Side-chain replacements in an antibody against a TetR-like protein

Target, a TetR-like C-terminal domain-containing protein from Leuconostoc mesenteroides: SFFMQGVRFNFTICHLLKQILKQFNLSERDTTHFIRAWRSYMHGFLLLETNGSFALNEDVDTSFNYGLDILKYRLENKSVE

Starting antibody Fv: VH: QVQLVQSGAEVKKPGSSVKVSCKASGGLFGLYIISWVRQAPGQGLEWMGWIFPWFSYPNYAQKFQGRVIITADESSNTAYMELNSLKSEDTAVYYCAKGFYLYGDDSGDFYYYALDIWGQGTMVTVSS VL: DIVLTQTPLSLPVSLGDQASISCRSSQSLLDSDGYSDLHWYLQKPGQSPKLLIYKVSIRASGVPDRFSGSGSGTDFTLKISRVEAEDLGVYFCSQETQYLRLTFGAGTKLELK

Here is the predicted structure of the unmutated complex.
Amino acid sequence: SFFMQGVRFNFTICHLLKQILKQFNLSERDTTHFIRAWRSYMHGFLLLETNGSFALNEDVDTSFNYGLDILKYRLENKSVE
Amino acid sequence: QVQLVQSGAEVKKPGSSVKVSCKASGGLFGLYIISWVRQAPGQGLEWMGWIFPWFSYPNYAQKFQGRVIITADESSNTAYMELNSLKSEDTAVYYCAKGFYLYGDDSGDFYYYALDIWGQGTMVTVSS
Amino acid sequence: DIVLTQTPLSLPVSLGDQASISCRSSQSLLDSDGYSDLHWYLQKPGQSPKLLIYKVSIRASGVPDRFSGSGSGTDFTLKISRVEAEDLGVYFCSQETQYLRLTFGAGTKLELK
């Protein structure tokens, strides 16, 4: 499919995130998982916003920050389970 | 449309500190990598450091390491740059400026440190 | 630190002239993706700098077609096809690594003859 051709990993954002995430003492694997979650959230939210998919009468920026807070909570509350 | 508005001009004595504020007029402040860049009279641009506010993660130019503190307050959409132990050669216009995030195509997303929006500048004069 | 060397430092022109400004890097700016994070700014008299071109050749929003950027690796060029009065000022190139230090060239002053 079109999606499988020419896909390039954005080295700038991943390198930046890896450096920042060292301060949270994540394993190599958890760092990868977080980067994927963070990047997927950014990509999905921007795509939905660009396509006009947020039709409900609710502030879109507030929704964006709500999702960012979920990601930050995961980082700050390393799994105790 | 984002605007960056900085605090007013300051006159300081050598050995003191200055703290310049930079307020963003909206948008996704937590994701703006905010750089501080200074320009001495008649001189070029000198990068001092940046902060990624969402992570509260600063990065400092080596020349300023130990003298500069860059912080951000998401609740007020404001970044701060504090420069300690001022000397006469610190006399300059201090700018804040933001990098930007571009949604990419299928090849990926980009974070650019290219500084697309600049504050108006804050003159800091250090004299005895 | 990566040093950016701009030439010339002063470029006198007449309105309507072509102008060309060089920025050379002390080491390759080519990242592992094959891109270079080399940017150009214009600072008009009495104003803050403004982003003109990013990633070598991409014009920022509102920048006219007469501005173009090119180059790769260590050697980069900004061209103005027909200089207008609003183009006068100081042009800076800049670079950054993925999360690290920004550095700037010393600037090129575009001024009337």

HC and LC mark the antibody's heavy and light chains, each numbered sequentially, and residues without a chain label are the target's. All structures and changes in binding are computed, and none has been confirmed by experiment.

The site is largely helical and hydrophobic. At the start, HC L28 and HC L31 lie against F64, while CDR-H2 covers a surface that includes L16, I20, F34, W38 and L68. HC E74 forms a salt bridge with K72, and CDR-L1 meets the loop residues R8 and F11. Each design is compared with the parent, the best sequence so far.

Q: Is HC L28M predicted to be neutral for binding?

A: Yes, it is about neutral, and the parent stays. Methionine at this CDR-H1 position rests on F64 as leucine does, although the pose shifts and HC F110 picks up R8. The two similarly sized hydrophobic side chains appear to do the same job.

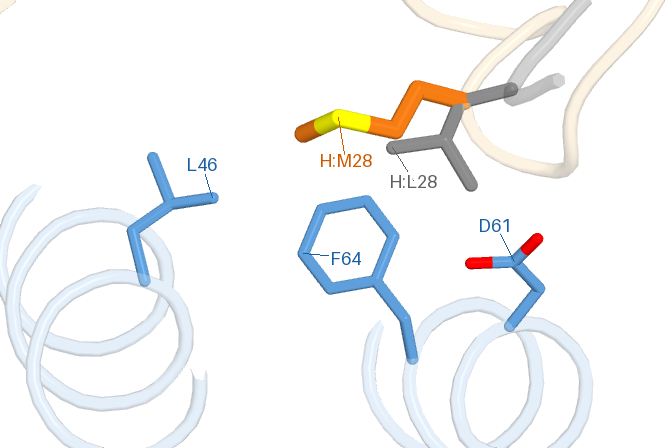
HC L28M near L46, D61 and F64, with the old side chain gray, the new one orange and target residues blue. Throughout, dashed lines are the polar contacts of just the one model drawn; some don't hold up in repeat predictions, and the text doesn't count them.

Q: How is the HC G104D design expected to bind compared with the parent?

A: It is predicted to bind more tightly and becomes the parent. Neither residue at this CDR-H3 position holds a steady target contact. The pose shifts, however: HC W54 gains L17 and a hydrogen bond to the L68 backbone, and HC F55 reaches K72. The benefit seems indirect, perhaps arising through the loop's shape.

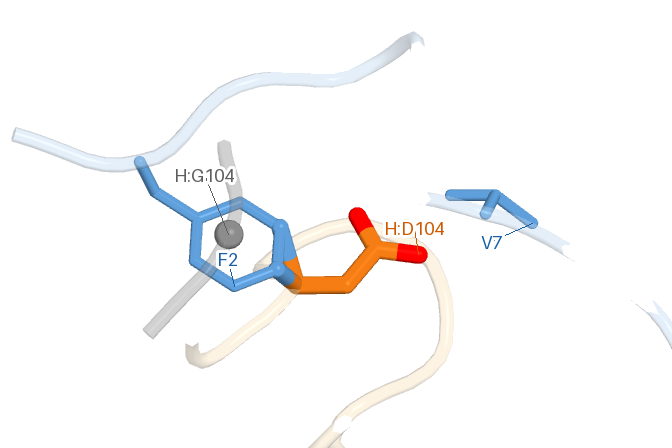
HC G104D near F2 and V7, with the old binder laid onto the new pose.

Q: Does HC F52V retain, exceed or fall short of the parent's predicted binding?

A: It falls far short in the prediction and is dropped. The CDR-H2 phenylalanine covers L16, L17 and I20, whereas the valine design has no reliable pose. Valine is probably too small to cover this hydrophobic patch.

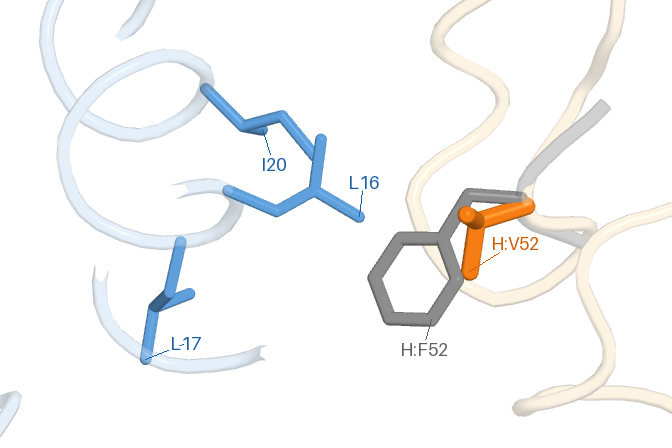
HC F52V beside L16, L17 and I20.

Q: Is HC Y112L a neutral replacement in the model?

A: Yes, predicted binding is about the same, so the parent stays. Tyrosine and leucine both only graze F11, which suggests that this CDR-H3 ring contributes little that leucine cannot.

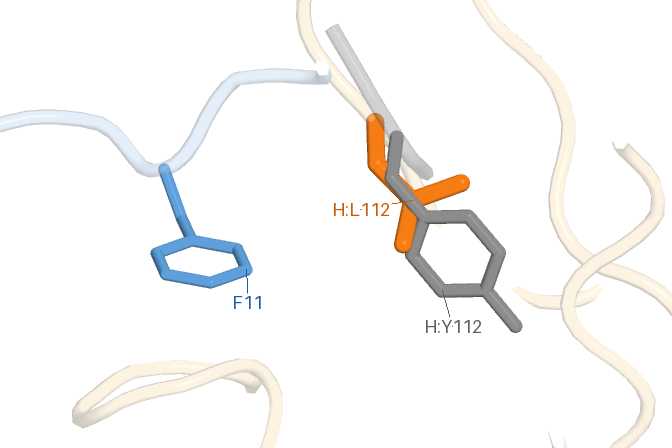
HC Y112L beside F11.

Q: How does the design with HC D104T and HC Y111V compare with the parent in modelled binding?

A: It is predicted to bind more weakly and is set aside. In CDR-H3, HC Y111 lies against R8 and T12, but the shorter valine holds no steady contact, nor does either residue at HC 104. The pose shifts, and despite new contacts elsewhere, HC W54 loses L17 and its bond to the L68 backbone. Either replacement could be responsible.

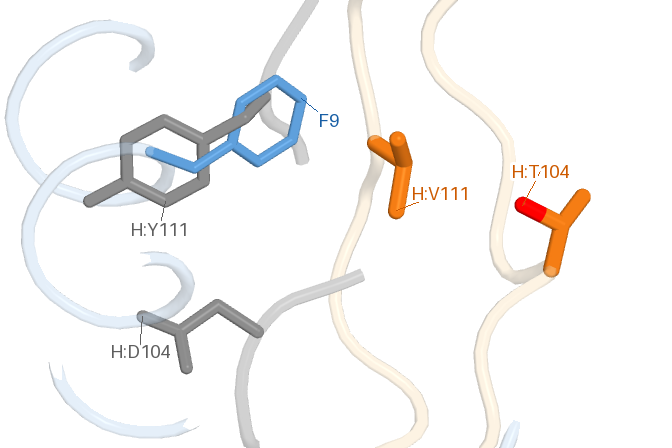
HC Y111V and HC D104T near F9, with the old binder laid onto the new pose.

Q: Is LC D31Y predicted to match, exceed or fall short of the parent's binding?

A: It roughly matches the prediction for the parent, which stays. The CDR-L1 aspartate only brushes R8 and N10, while tyrosine packs against R8. In the shifted pose, LC Q27 also hydrogen-bonds to R8. Aromatic rings often suit arginine, but these added contacts bring no clear advantage.

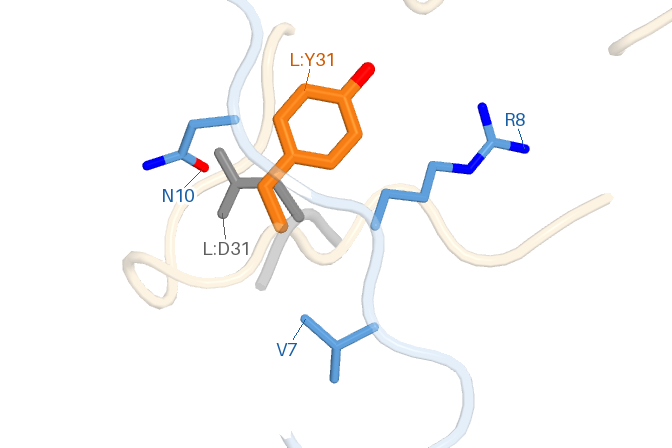
LC D31Y near V7, R8 and N10.

Q: Are HC L28F and HC Y101F together expected to be neutral for binding?

A: No, they are predicted to be beneficial, and both enter the new parent. Leucine at HC 28 touches D61 and F64; phenylalanine keeps these and extends to M42, F45 and L46. In CDR-H3, HC 101 rests on I13 with or without its hydroxyl. Fuller coverage of a hydrophobic patch by HC F28 is a plausible explanation, but neither replacement is tested alone.

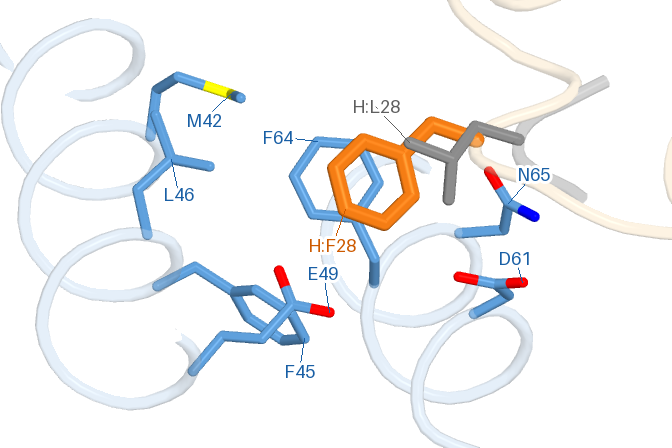
HC L28F among M42, F45, L46, D61 and F64.

Q: How is the HC F52I design expected to bind relative to the parent?

A: It is predicted to bind far more weakly and is dropped. Phenylalanine sits on L16 and I20, while isoleucine scarcely reaches I20. The pose shifts, separating HC L31 from W38 and HC W54 from L17. As with valine, hydrophobicity seems insufficient without the ring's size and flat shape.

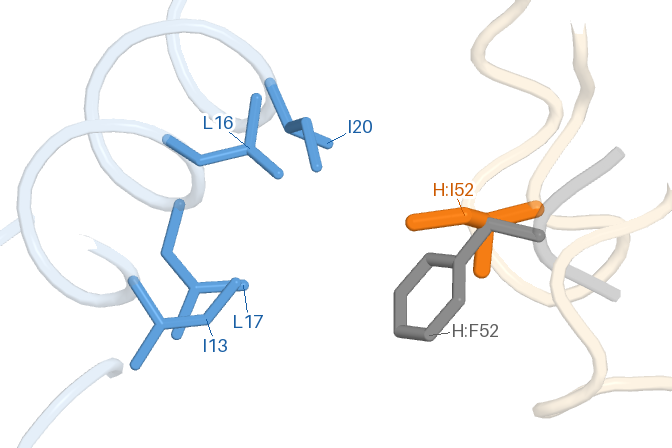
HC F52I beside I13, L16, L17 and I20.

Q: Does HC F52N retain, exceed or fall short of the parent's modelled binding?

A: It falls far short in the model, and HC F52 stays. With asparagine in place of the ring on L16 and I20, no dependable pose emerges. A small polar amide is probably a poor partner for these aliphatic side chains.

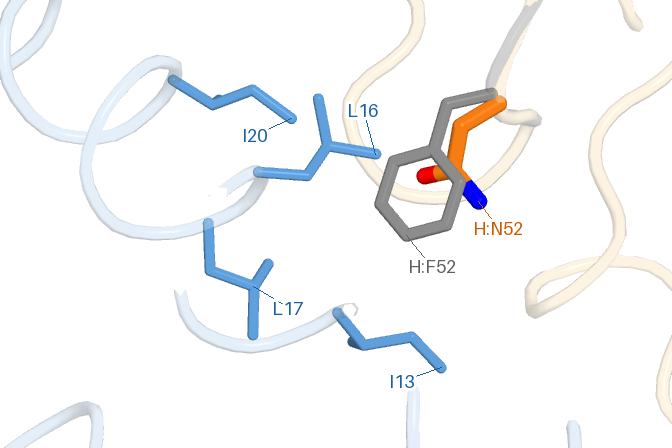
HC F52N near I13, L16, L17 and I20, with the variant laid onto the earlier pose.

Q: Is HC D104Y neutral as far as predicted binding goes?

A: No, it is predicted to be detrimental, so aspartate stays. Tyrosine packs against H43 and hydrogen-bonds to it, where aspartate has no steady partner. Yet the pose shifts, and among other rearrangements, HC G27 loses its backbone bond to D61, HC L31 leaves W38 and HC F52 trades L16 for W38. The local gain may come at the expense of the wider fit.

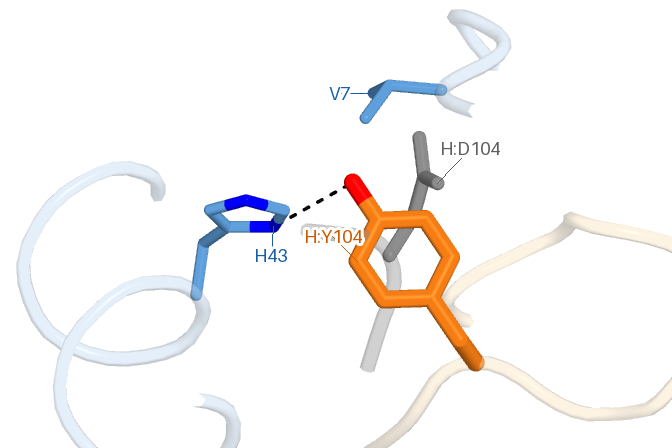
HC D104Y near V7 and H43, with the old binder laid onto the new pose.

Q: How does the design with HC L102A and HC F110L compare with the parent in expected binding?

A: It is predicted to bind far more weakly and is discarded. HC F110 packs against I13, M42 and L46 and makes a backbone-to-backbone hydrogen bond with I13. Leucine keeps M42 but otherwise turns to F3 and F9, bonding to the F9 backbone instead. Alanine at HC 102 meets M4 and V7, where the original leucine has no steady contact. Losing the ring may unseat CDR-H3, although the replacements cannot be judged separately.

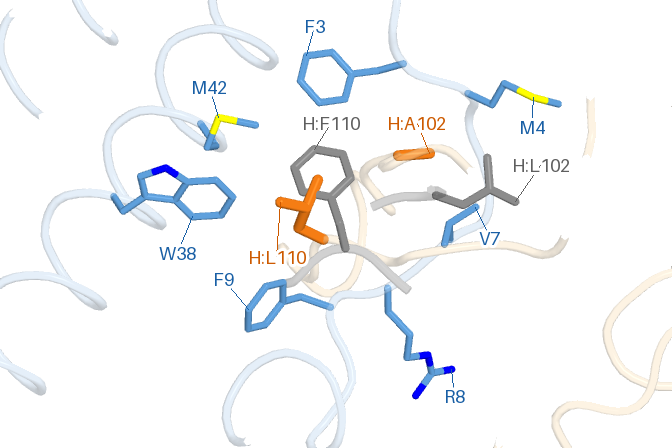
HC F110L and HC L102A with F3, M4, V7, F9 and M42.

Q: Is the design with HC F29I and LC D33K predicted to retain, exceed or fall short of the parent's binding?

A: It is predicted to fall far short and is dropped. In the parent, HC F29 bonds to N65 through its backbone, and LC D33 has no steady contact. The variant yields no trustworthy pose. A reshaped CDR-H1 or the charge reversal in CDR-L1 could matter, but the contacts do not settle it.

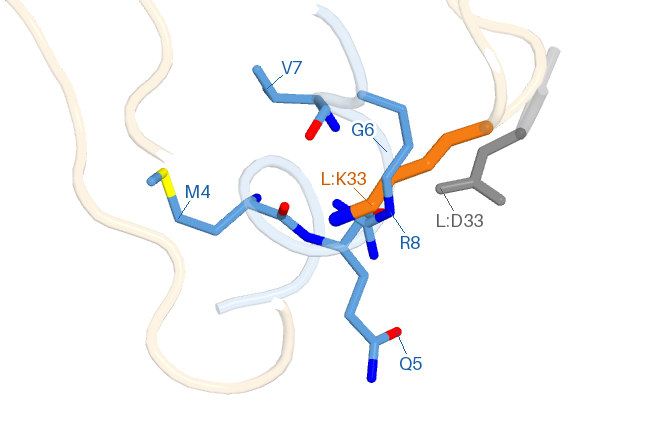
LC D33K near M4, V7 and R8, with the variant laid onto the earlier pose.

Q: Are HC Y103F and HC D106S together neutral in the prediction?

A: Yes, modelled binding hardly changes, and the parent stays. Phenylalanine at HC 103 settles against H43, which tyrosine only skims, and neither residue at HC 106 has a steady partner. CDR-H3 appears to tolerate losing this hydroxyl and this charge together.

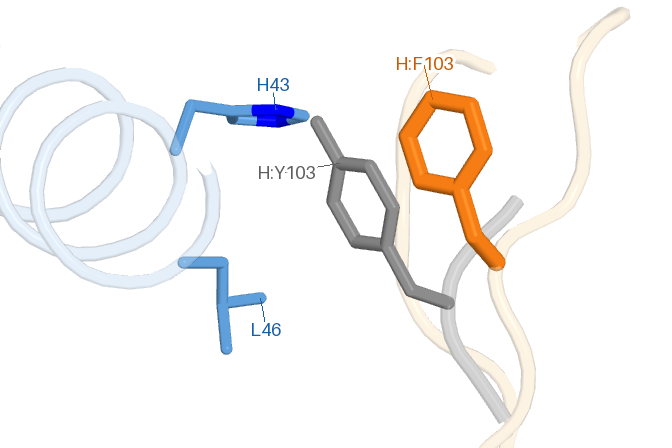
HC Y103F beside H43 and L46.

Q: How is the design with HC F28N and HC Y112N expected to bind compared with the parent?

A: It is predicted to bind far more weakly and is set aside. Asparagine at HC 28 keeps only F64, giving up M42, F45, L46 and D61, while asparagine at HC 112 loses tyrosine's contact with F11. Hydrogen bonds from HC G27 to D61 and from HC D109 to the C14 backbone also disappear. Both replacements put small polar groups opposite hydrophobic residues, so both may contribute.

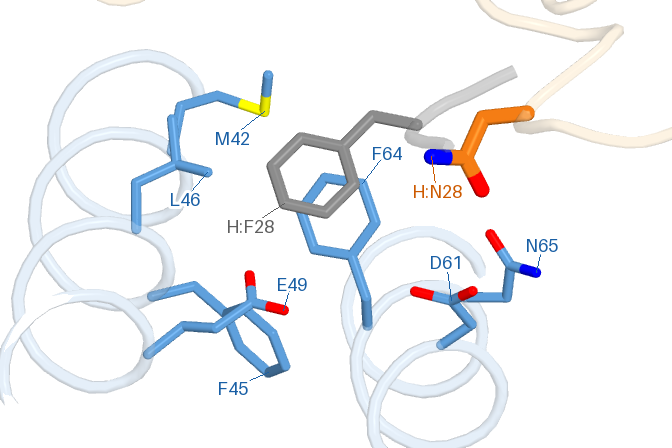
HC F28N among M42, F45, L46, D61 and F64.

Q: Does HC G108N retain, exceed or fall short of the parent's computed binding?

A: It roughly retains it in the prediction, and the parent stays. This CDR-H3 position keeps its backbone hydrogen bond to R39, and asparagine adds packing against that arginine. Elsewhere HC Y112 gains T12, while HC L31 loses M42 and HC F101 loses I13. The gains and losses may cancel.

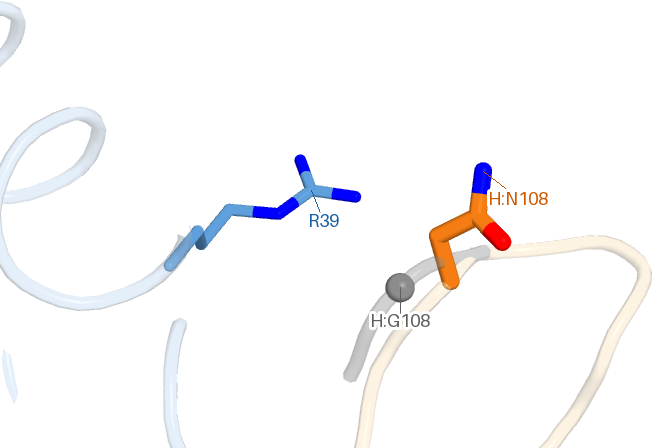
HC G108N beside R39.

Q: Is HC Y113K predicted to be neutral for binding?

A: No, it is predicted to be detrimental and is dropped. Neither side chain steadily touches the target, so the contacts offer no explanation. Tyrosine might support CDR-H3 in a way that flexible, charged lysine cannot.

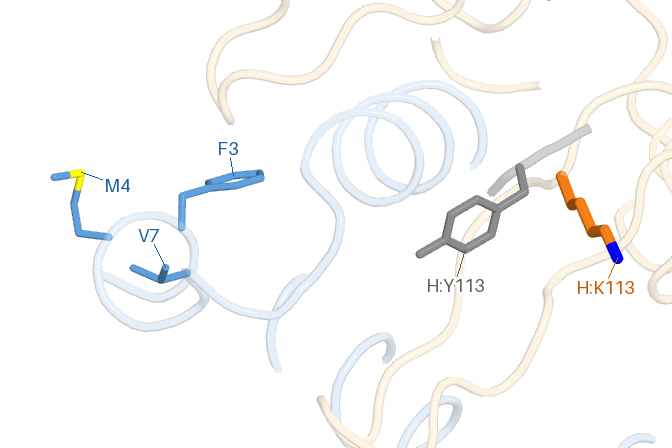
HC Y113K near F3, M4 and V7.

Q: How does the HC W54F design compare with the parent in modelled binding?

A: It is predicted to bind more weakly, so tryptophan stays. In a shifted pose, phenylalanine keeps W38, L68, L71 and K72 but loses L17, F34 and the hydrogen bond to the L68 backbone. The smaller ring lacks the indole NH, so both reach and hydrogen bonding probably matter at this CDR-H2 position.

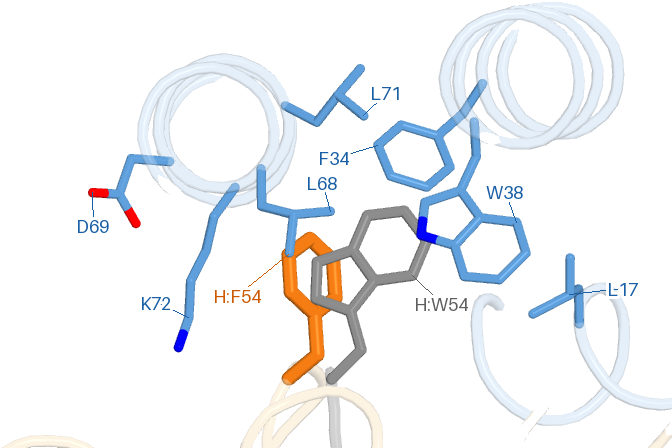
HC W54F among L17, F34, W38, L68, L71 and K72.

The best design carries HC L28F, HC Y101F and HC G104D, and is predicted to bind far better than the starting antibody.

Final sequence: VH: QVQLVQSGAEVKKPGSSVKVSCKASGGFFGLYIISWVRQAPGQGLEWMGWIFPWFSYPNYAQKFQGRVIITADESSNTAYMELNSLKSEDTAVYYCAKGFFLYDDDSGDFYYYALDIWGQGTMVTVSS VL: DIVLTQTPLSLPVSLGDQASISCRSSQSLLDSDGYSDLHWYLQKPGQSPKLLIYKVSIRASGVPDRFSGSGSGTDFTLKISRVEAEDLGVYFCSQETQYLRLTFGAGTKLELK

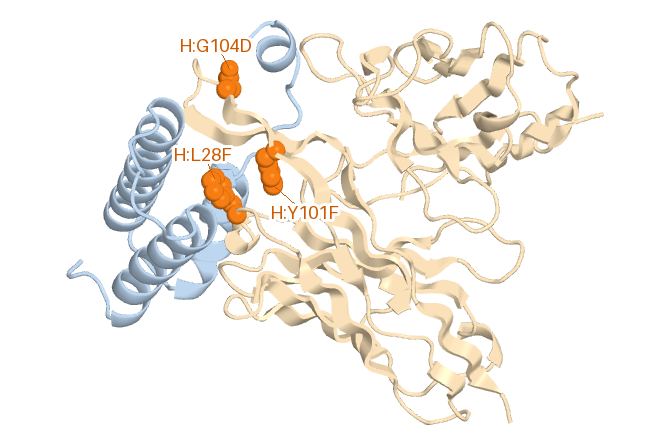
The final complex, with the target pale blue, the binder pale orange and the changed side chains as orange spheres.

The predictions favor large aromatic side chains on this target's hydrophobic helices. The clearest cases are phenylalanine at HC 52, over L16 and I20, and tryptophan at HC 54, reaching from L17 and F34 to L68 and K72. Phenylalanines at HC 28, against M42, F45, L46 and F64, and at HC 110, against I13, M42 and L46, also appear favored, though that evidence comes from paired replacements. HC L31 and HC F55 extend the hydrophobic surface, untested by replacement. Around it lie backbone hydrogen bonds from CDR-H1 to D61 and N65 and from CDR-H3 to I13 and R39, along with the salt bridge from HC E74 to K72.

The predictions also favor aspartate at HC 104 and tyrosine at HC 113, although neither holds a steady contact. They argue against shrinking the central rings or making them polar, and against adding a peripheral contact that disturbs the fit of CDR-H1 and CDR-H2.